# Redesigning a minibinder against a Rid family hydrolase

The target was a Rid family hydrolase from Mycobacteriales.

Target sequence: MFSNARVVGDQFFLSGMHAGGPDGIVGGADPYRQAVEAFRRVRVLTEACGATVADIVVLRIYLTDIADKAAVGRARSEVFTGAAPCSTLVEVSGLVDPGLTVEIEAQGVAHGVRAAGQNIPF

Starting minibinder: EIIIELTPAGSVRVDGKDYKFVFQQVAPDEAIITAVDLPRNKVRRFHARRDATRAADGALRYRAREI

Folding the sequences together gives this model.
Amino acid sequence: MFSNARVVGDQFFLSGMHAGGPDGIVGGADPYRQAVEAFRRVRVLTEACGATVADIVVLRIYLTDIADKAAVGRARSEVFTGAAPCSTLVEVSGLVDPGLTVEIEAQGVAHGVRAAGQNIPF
Amino acid sequence: EIIIELTPAGSVRVDGKDYKFVFQQVAPDEAIITAVDLPRNKVRRFHARRDATRAADGALRYRAREI
Repeated sequence: MFSNARVVGDQFFLSGMHAGGPDGIVGGADPYRQAVEAFRRVRVLTEACGATVADIVVLRIYLTDIADKAAVGRARSEVFTGAAPCSTLVEVSGLVDPGLTVEIEAQGVAHGVRAAGQNIPF
Repeated sequence: EIIIELTPAGSVRVDGKDYKFVFQQVAPDEAIITAVDLPRNKVRRFHARRDATRAADGALRYRAREI
């Protein structure tokens, strides 16, 4: 049992997101396209927490091949156009599916008390 | 009021479908659970109370109302 995201006070914590799913890997073998989809999922989960990607403080990025660092870094720069989060990027021996090349974990702090179900204007 | 379930595989089951989810504890037996439809970029948000009954597959059951 695990959560895909937790909201605790003004903080949010995401489990690692990747491009895999029941219908295969979005982006196939292309690490840039896999990273784009993984970041899309990070954005969706962050917004479901009542926050925006600007509220992300820390990223942890896990690659299966460090040579993909530049492609994944490009995907990251397309998401974080203002103040960038702290980011750790490392190579690992594998991810949950052998075709996955990248997994992205995020955490951050939402401004004010706007966790799901609290102080939402509408 | 419906039943939603947090599965051992790390999903929320709503109306027989599994979604990723956000969990926020609001009281010892109450939570805000947000089901996330990743392909459609849509959410359904629930105020949920823990149900003591066990699902056959070990899922944690909640009695929930959509908010």

All structures and binding outcomes here were predicted by a computer model, and none was measured in an experiment.

## 1. Ala9Ser

Ala9Ser left predicted binding essentially unchanged. This binder loop residue only grazed target Phe2 as either alanine or serine, and the added hydroxyl found no partner on the target. The starting sequence remained the working design.

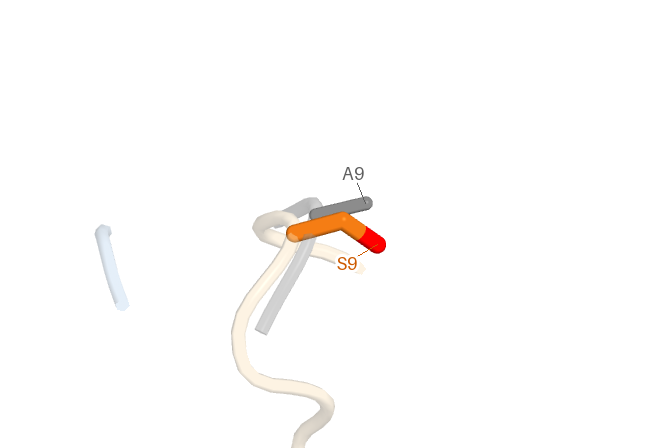
Ala9Ser, with no target residue near enough to draw; close-ups show old side chains in gray, new ones in orange and target residues in blue. These views use one predicted model apiece and draw its polar contacts as dashes; the description keeps to bonds found in a majority of the models.

## 2. Leu38Met

The Leu38Met mutant was a better predicted binder. In a binder loop, Leu38 had rested against Arg41 and Val44 of the target helix, with its backbone hydrogen-bonded to Arg40. Methionine kept all of this and also reached target Leu45, while binder Val43 gained contact with target Ala48. The longer, flexible side chain probably fitted the helix's hydrophobic face more fully. Met38 entered the working design.

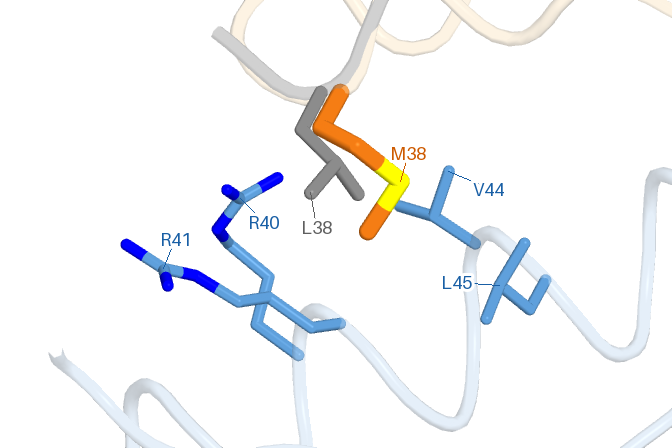
Leu38Met beside target Arg40, Arg41, Val44 and Leu45.

## 3. Leu6Glu

Leu6Glu was expected to hurt binding badly. Leu6, in the binder's first strand, had lain against target Met1, which glutamate hardly reached. Binder Pro8 and Leu60 also lost their interactions with Met1, and binder Lys20 parted from target Met17. A charge in this greasy spot may have dislodged the target's N-terminus. Leucine stayed.

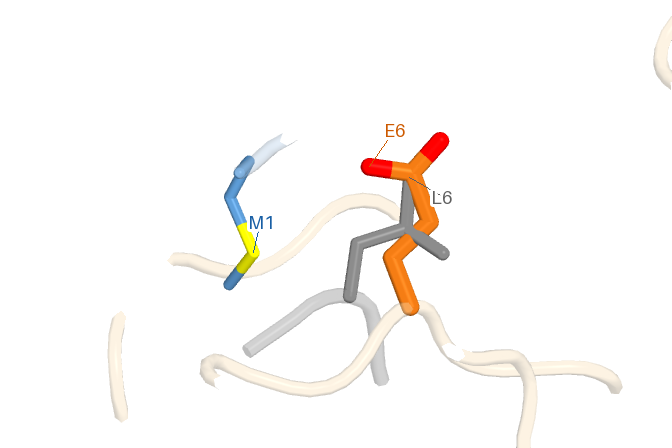
Leu6Glu next to target Met1.

## 4. Thr7Ile and Val36Tyr

Together, Thr7Ile and Val36Tyr were strongly disfavored by the calculation, and the binder could no longer be placed reliably. Thr7, in the first strand, had only brushed target Met1, whereas Val36, in the fourth, had sat against target Leu45. A bulky tyrosine might have crowded the helix, but neither substitution was tested alone. Both were dropped.

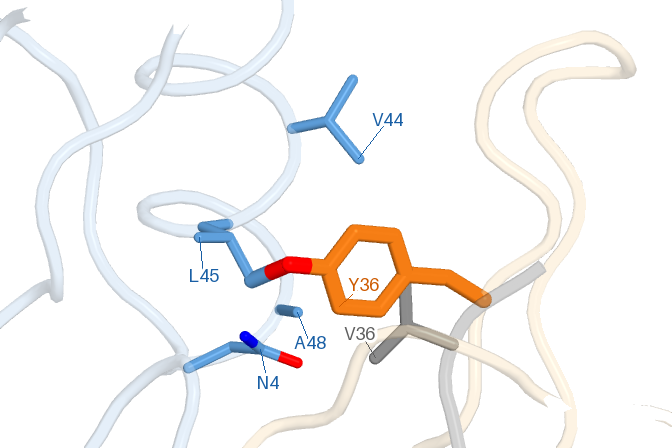
Val36Tyr among target Asn4, Val44, Leu45 and Ala48.

## 5. Met38Lys

With Met38Lys, the binder was predicted to bind far worse, and no trustworthy complex emerged. Lysine is long and flexible like methionine, but it would bring a positive charge to a site bordered by target Val44, Leu45 and the positively charged Arg41. That mismatch is a plausible cause. The working design kept Met38.

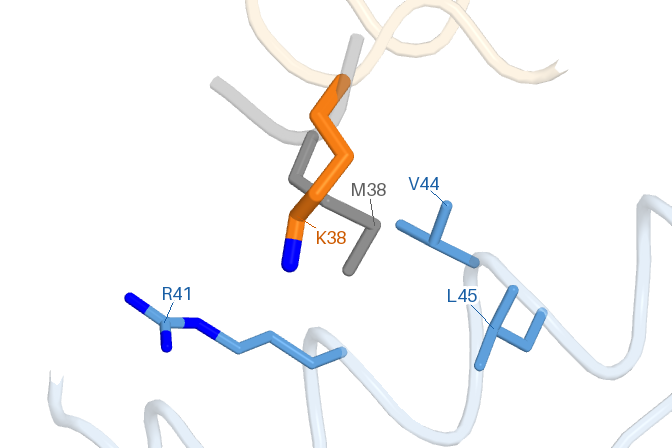
Met38Lys with target Arg41, Val44 and Leu45.

## 6. Gln25Leu

Gln25Leu made little difference to the prediction. In the binder's third strand, glutamine had skimmed target Val7, and leucine skimmed both Arg6 and Val7. The position seemed too peripheral for extra hydrophobicity to matter, and Gln25 remained.

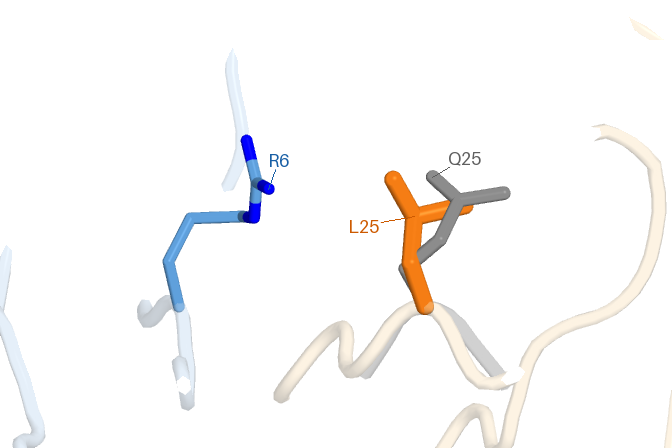
Gln25Leu near target Arg6.

## 7. Val22Ala

Val22Ala gave a much poorer predicted binder. From the third strand, Val22 had nestled between Ala5 on the target's strand and Ala48 and Cys49 on its helix. Alanine reached only Ala48, probably leaving a hydrophobic hollow underfilled. New contacts from binder Thr34 to target Ala48 and from binder Asn41 to target Arg40 did not compensate. Valine was retained.

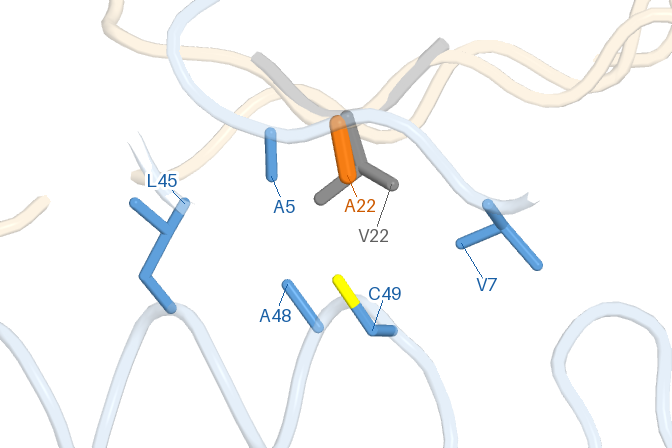
Val22Ala surrounded by target Ala5, Val7, Leu45, Ala48 and Cys49.

## 8. Phe21Asp and Leu60Ile

The mutant combining Phe21Asp and Leu60Ile was expected to be a stronger binder. Phe21, in the third strand, had leaned on target Ser3 while its backbone bonded to Asn4 and Ala5. Aspartate stayed engaged with these residues and added hydrogen bonding to Ser3, a good match for a small polar side chain.

In the sixth strand, Ile60 touched target Met1 as leucine had. Binder Pro8 now rested against Met1 in place of Leu6, and binder Lys20 lost contact with target Met17. The new hydrogen bonding may explain the gain, but the credit could not be divided between the substitutions. Both joined the working design.

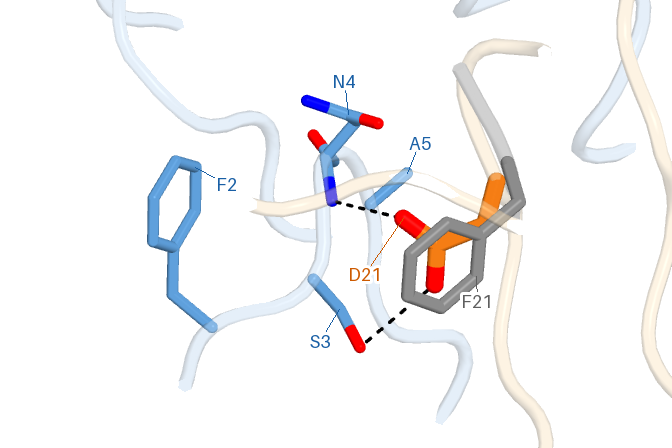
Phe21Asp alongside target Phe2, Ser3, Asn4 and Ala5.

## 9. Phe23Arg

Phe23Arg was predicted to bind worse. Either residue let the binder's third strand pair with the backbone of target Ala5 and Val7, but arginine gave up the ring's contact with target Arg6. It hydrogen-bonded to target Ser3 instead, while binder Asp21 lost its own bond to Ser3 and Pro8 slipped off target Met1. Arginine apparently traded away useful packing only to compete with a neighbor. Phe23 stayed.

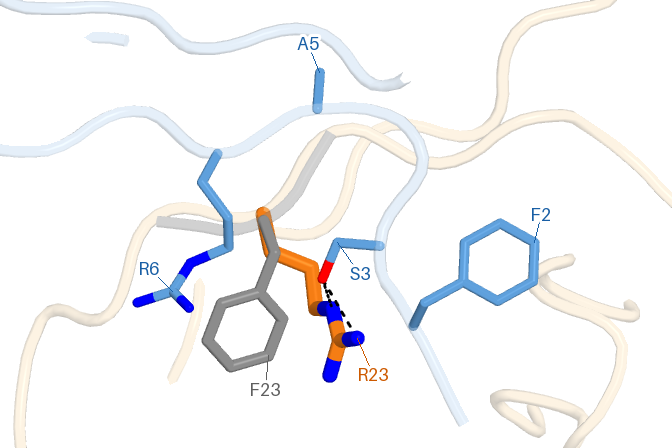
Phe23Arg with target Phe2, Ser3, Ala5 and Arg6.

## 10. Lys20Tyr

The calculation favored Lys20Tyr. In the working design, this third-strand lysine had contacted only target Asn4. Tyrosine also lay against target Met17 and Leu45 and formed a hydrogen bond with Arg41. Its ring and hydroxyl seemed well suited to a hydrophobic patch with a polar rim, and removing a positive charge near Arg41 may also have helped. Tyr20 was carried forward.

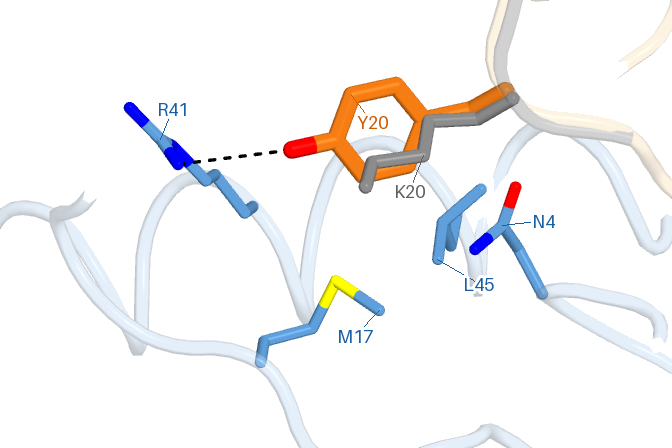
Lys20Tyr amid target Asn4, Met17, Arg41 and Leu45.

## 11. Asp21Leu and Val22His

Pairing Asp21Leu with Val22His was expected to weaken binding greatly, and the model found no convincing bound arrangement. Leucine could not reproduce the side-chain hydrogen bonding of Asp21 to target Ser3. Histidine would push a larger, polar ring between target Ala5, Ala48 and Cys49. Either could have contributed, and neither was kept.

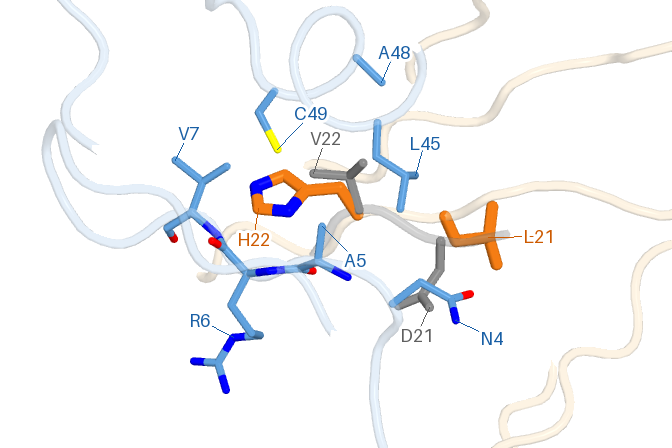
Val22His and Asp21Leu laid onto the earlier design's pose, with target Asn4 through Val7, Leu45, Ala48 and Cys49.

## 12. Asn41Asp

Asn41Asp was about neutral for predicted binding. In the binder's fifth strand, both side chains touched target Val44. Aspartate added a salt bridge to target Arg43 but also came close to the negatively charged Glu47, so attraction and repulsion may have canceled. The working design kept asparagine.

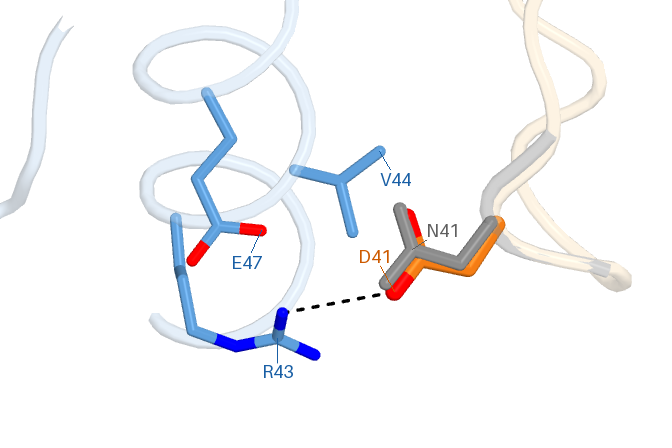
Asn41Asp facing target Arg43, Val44 and Glu47.

## 13. Ala9Ile

The Ala9Ile mutant was predicted to bind about as well as the working design. Despite its size, isoleucine made only the same glancing contact with target Phe2. With serine also neutral, this loop side chain appeared to contribute little. Alanine remained.

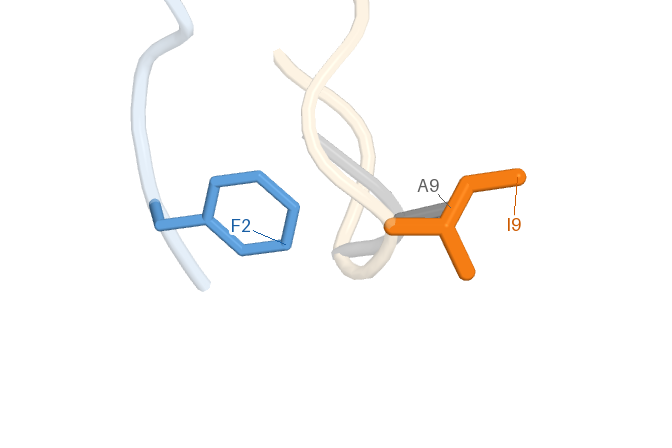
Ala9Ile near target Phe2.

## 14. Val22Trp and Met38Gln

Val22Trp with Met38Gln produced a far poorer predicted binder, whose position on the target was uncertain. Tryptophan was probably too large for the space between target Ala5, Ala48 and Cys49, and glutamine would put a polar amide against target Val44 and Leu45. Their effects could not be separated, and both were discarded.

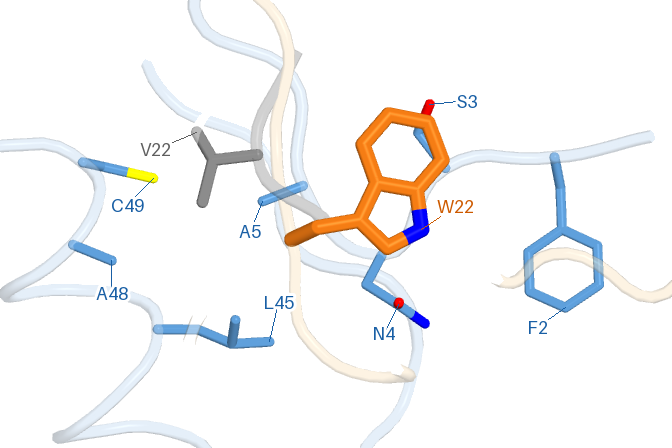
Val22Trp laid onto the earlier design's pose, with target Phe2 through Ala5, Leu45, Ala48 and Cys49.

## 15. Asp21Leu

On its own, Asp21Leu was expected to be a weaker binder. Leucine kept backbone bonds to target Asn4 and Ala5 and still touched Ser3, but could not hydrogen-bond to it. Binder Gly10 and Tyr20 also lost their hydrogen bonds to target Asn4 and Arg41, respectively, and the contacts around target Met1 rearranged.

Aspartate thus seemed to support a wider polar network, and it was retained. This setback was milder than that of mutant 11, suggesting that His22 had done additional harm there.

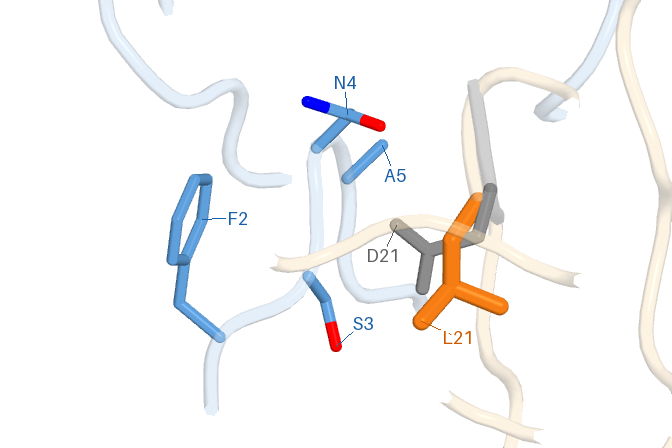
Asp21Leu beside target Phe2, Ser3, Asn4 and Ala5.

## 16. Gly10Leu

Gly10Leu was heavily disfavored by the calculation. Gly10, in the binder's second strand, had made a backbone hydrogen bond to target Asn4. Leucine lost that bond and touched target Phe2 instead. Binder Leu6 regained contact with target Met1, but binder Arg45 lost its hydrogen bond to the backbone of target Ala48. Glycine may have allowed a close approach or a backbone shape that leucine could not, and it stayed.

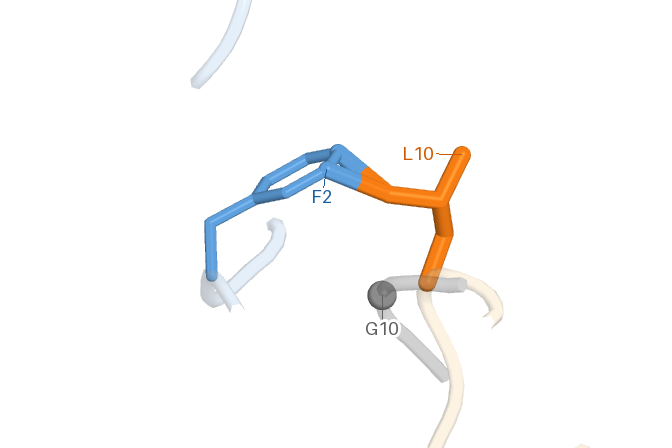
Gly10Leu next to target Phe2.

## What the predictions favor against this target

The best design was mutant 10, carrying Lys20Tyr, Phe21Asp, Leu38Met and Leu60Ile. It was a far better predicted binder than the starting sequence, with a confidently modeled interface.

Final sequence: EIIIELTPAGSVRVDGKDYYDVFQQVAPDEAIITAVDMPRNKVRRFHARRDATRAADGAIRYRAREI

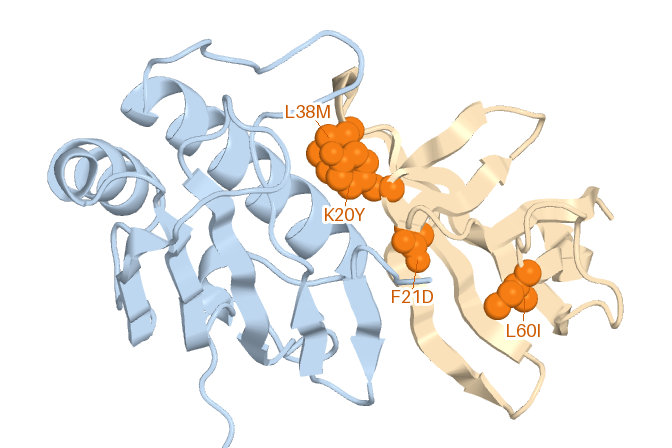
The final complex, with the target in pale blue, the binder in pale orange and side chains that differ from the start as orange spheres.

The predictions favor a binder that pairs a strand with target Ala5 and Val7 while covering the neighboring helix. Binder positions 20 to 23 form the core: tyrosine at 20 to span target Met17, Leu45 and Arg41, aspartate at 21 to hydrogen-bond with Ser3, valine at 22 to fit between Ala5, Ala48 and Cys49, and phenylalanine at 23 to lie against Arg6.

Around that core, the favored binder covers target Val44 and Leu45 with hydrophobic Met38 and Val36, meets target Met1 with Pro8 and Ile60, and keeps Gly10 for its backbone bond to target Asn4. Binder positions 9, 25 and 41 tolerated the substitutions tried but offered no gain.

The predictions argue against glutamate at 6, lysine at 38, arginine at 23 and leucine at 10 or 21. They also disfavor shrinking Val22, and probably enlarging it, although larger residues there were tested only alongside other substitutions.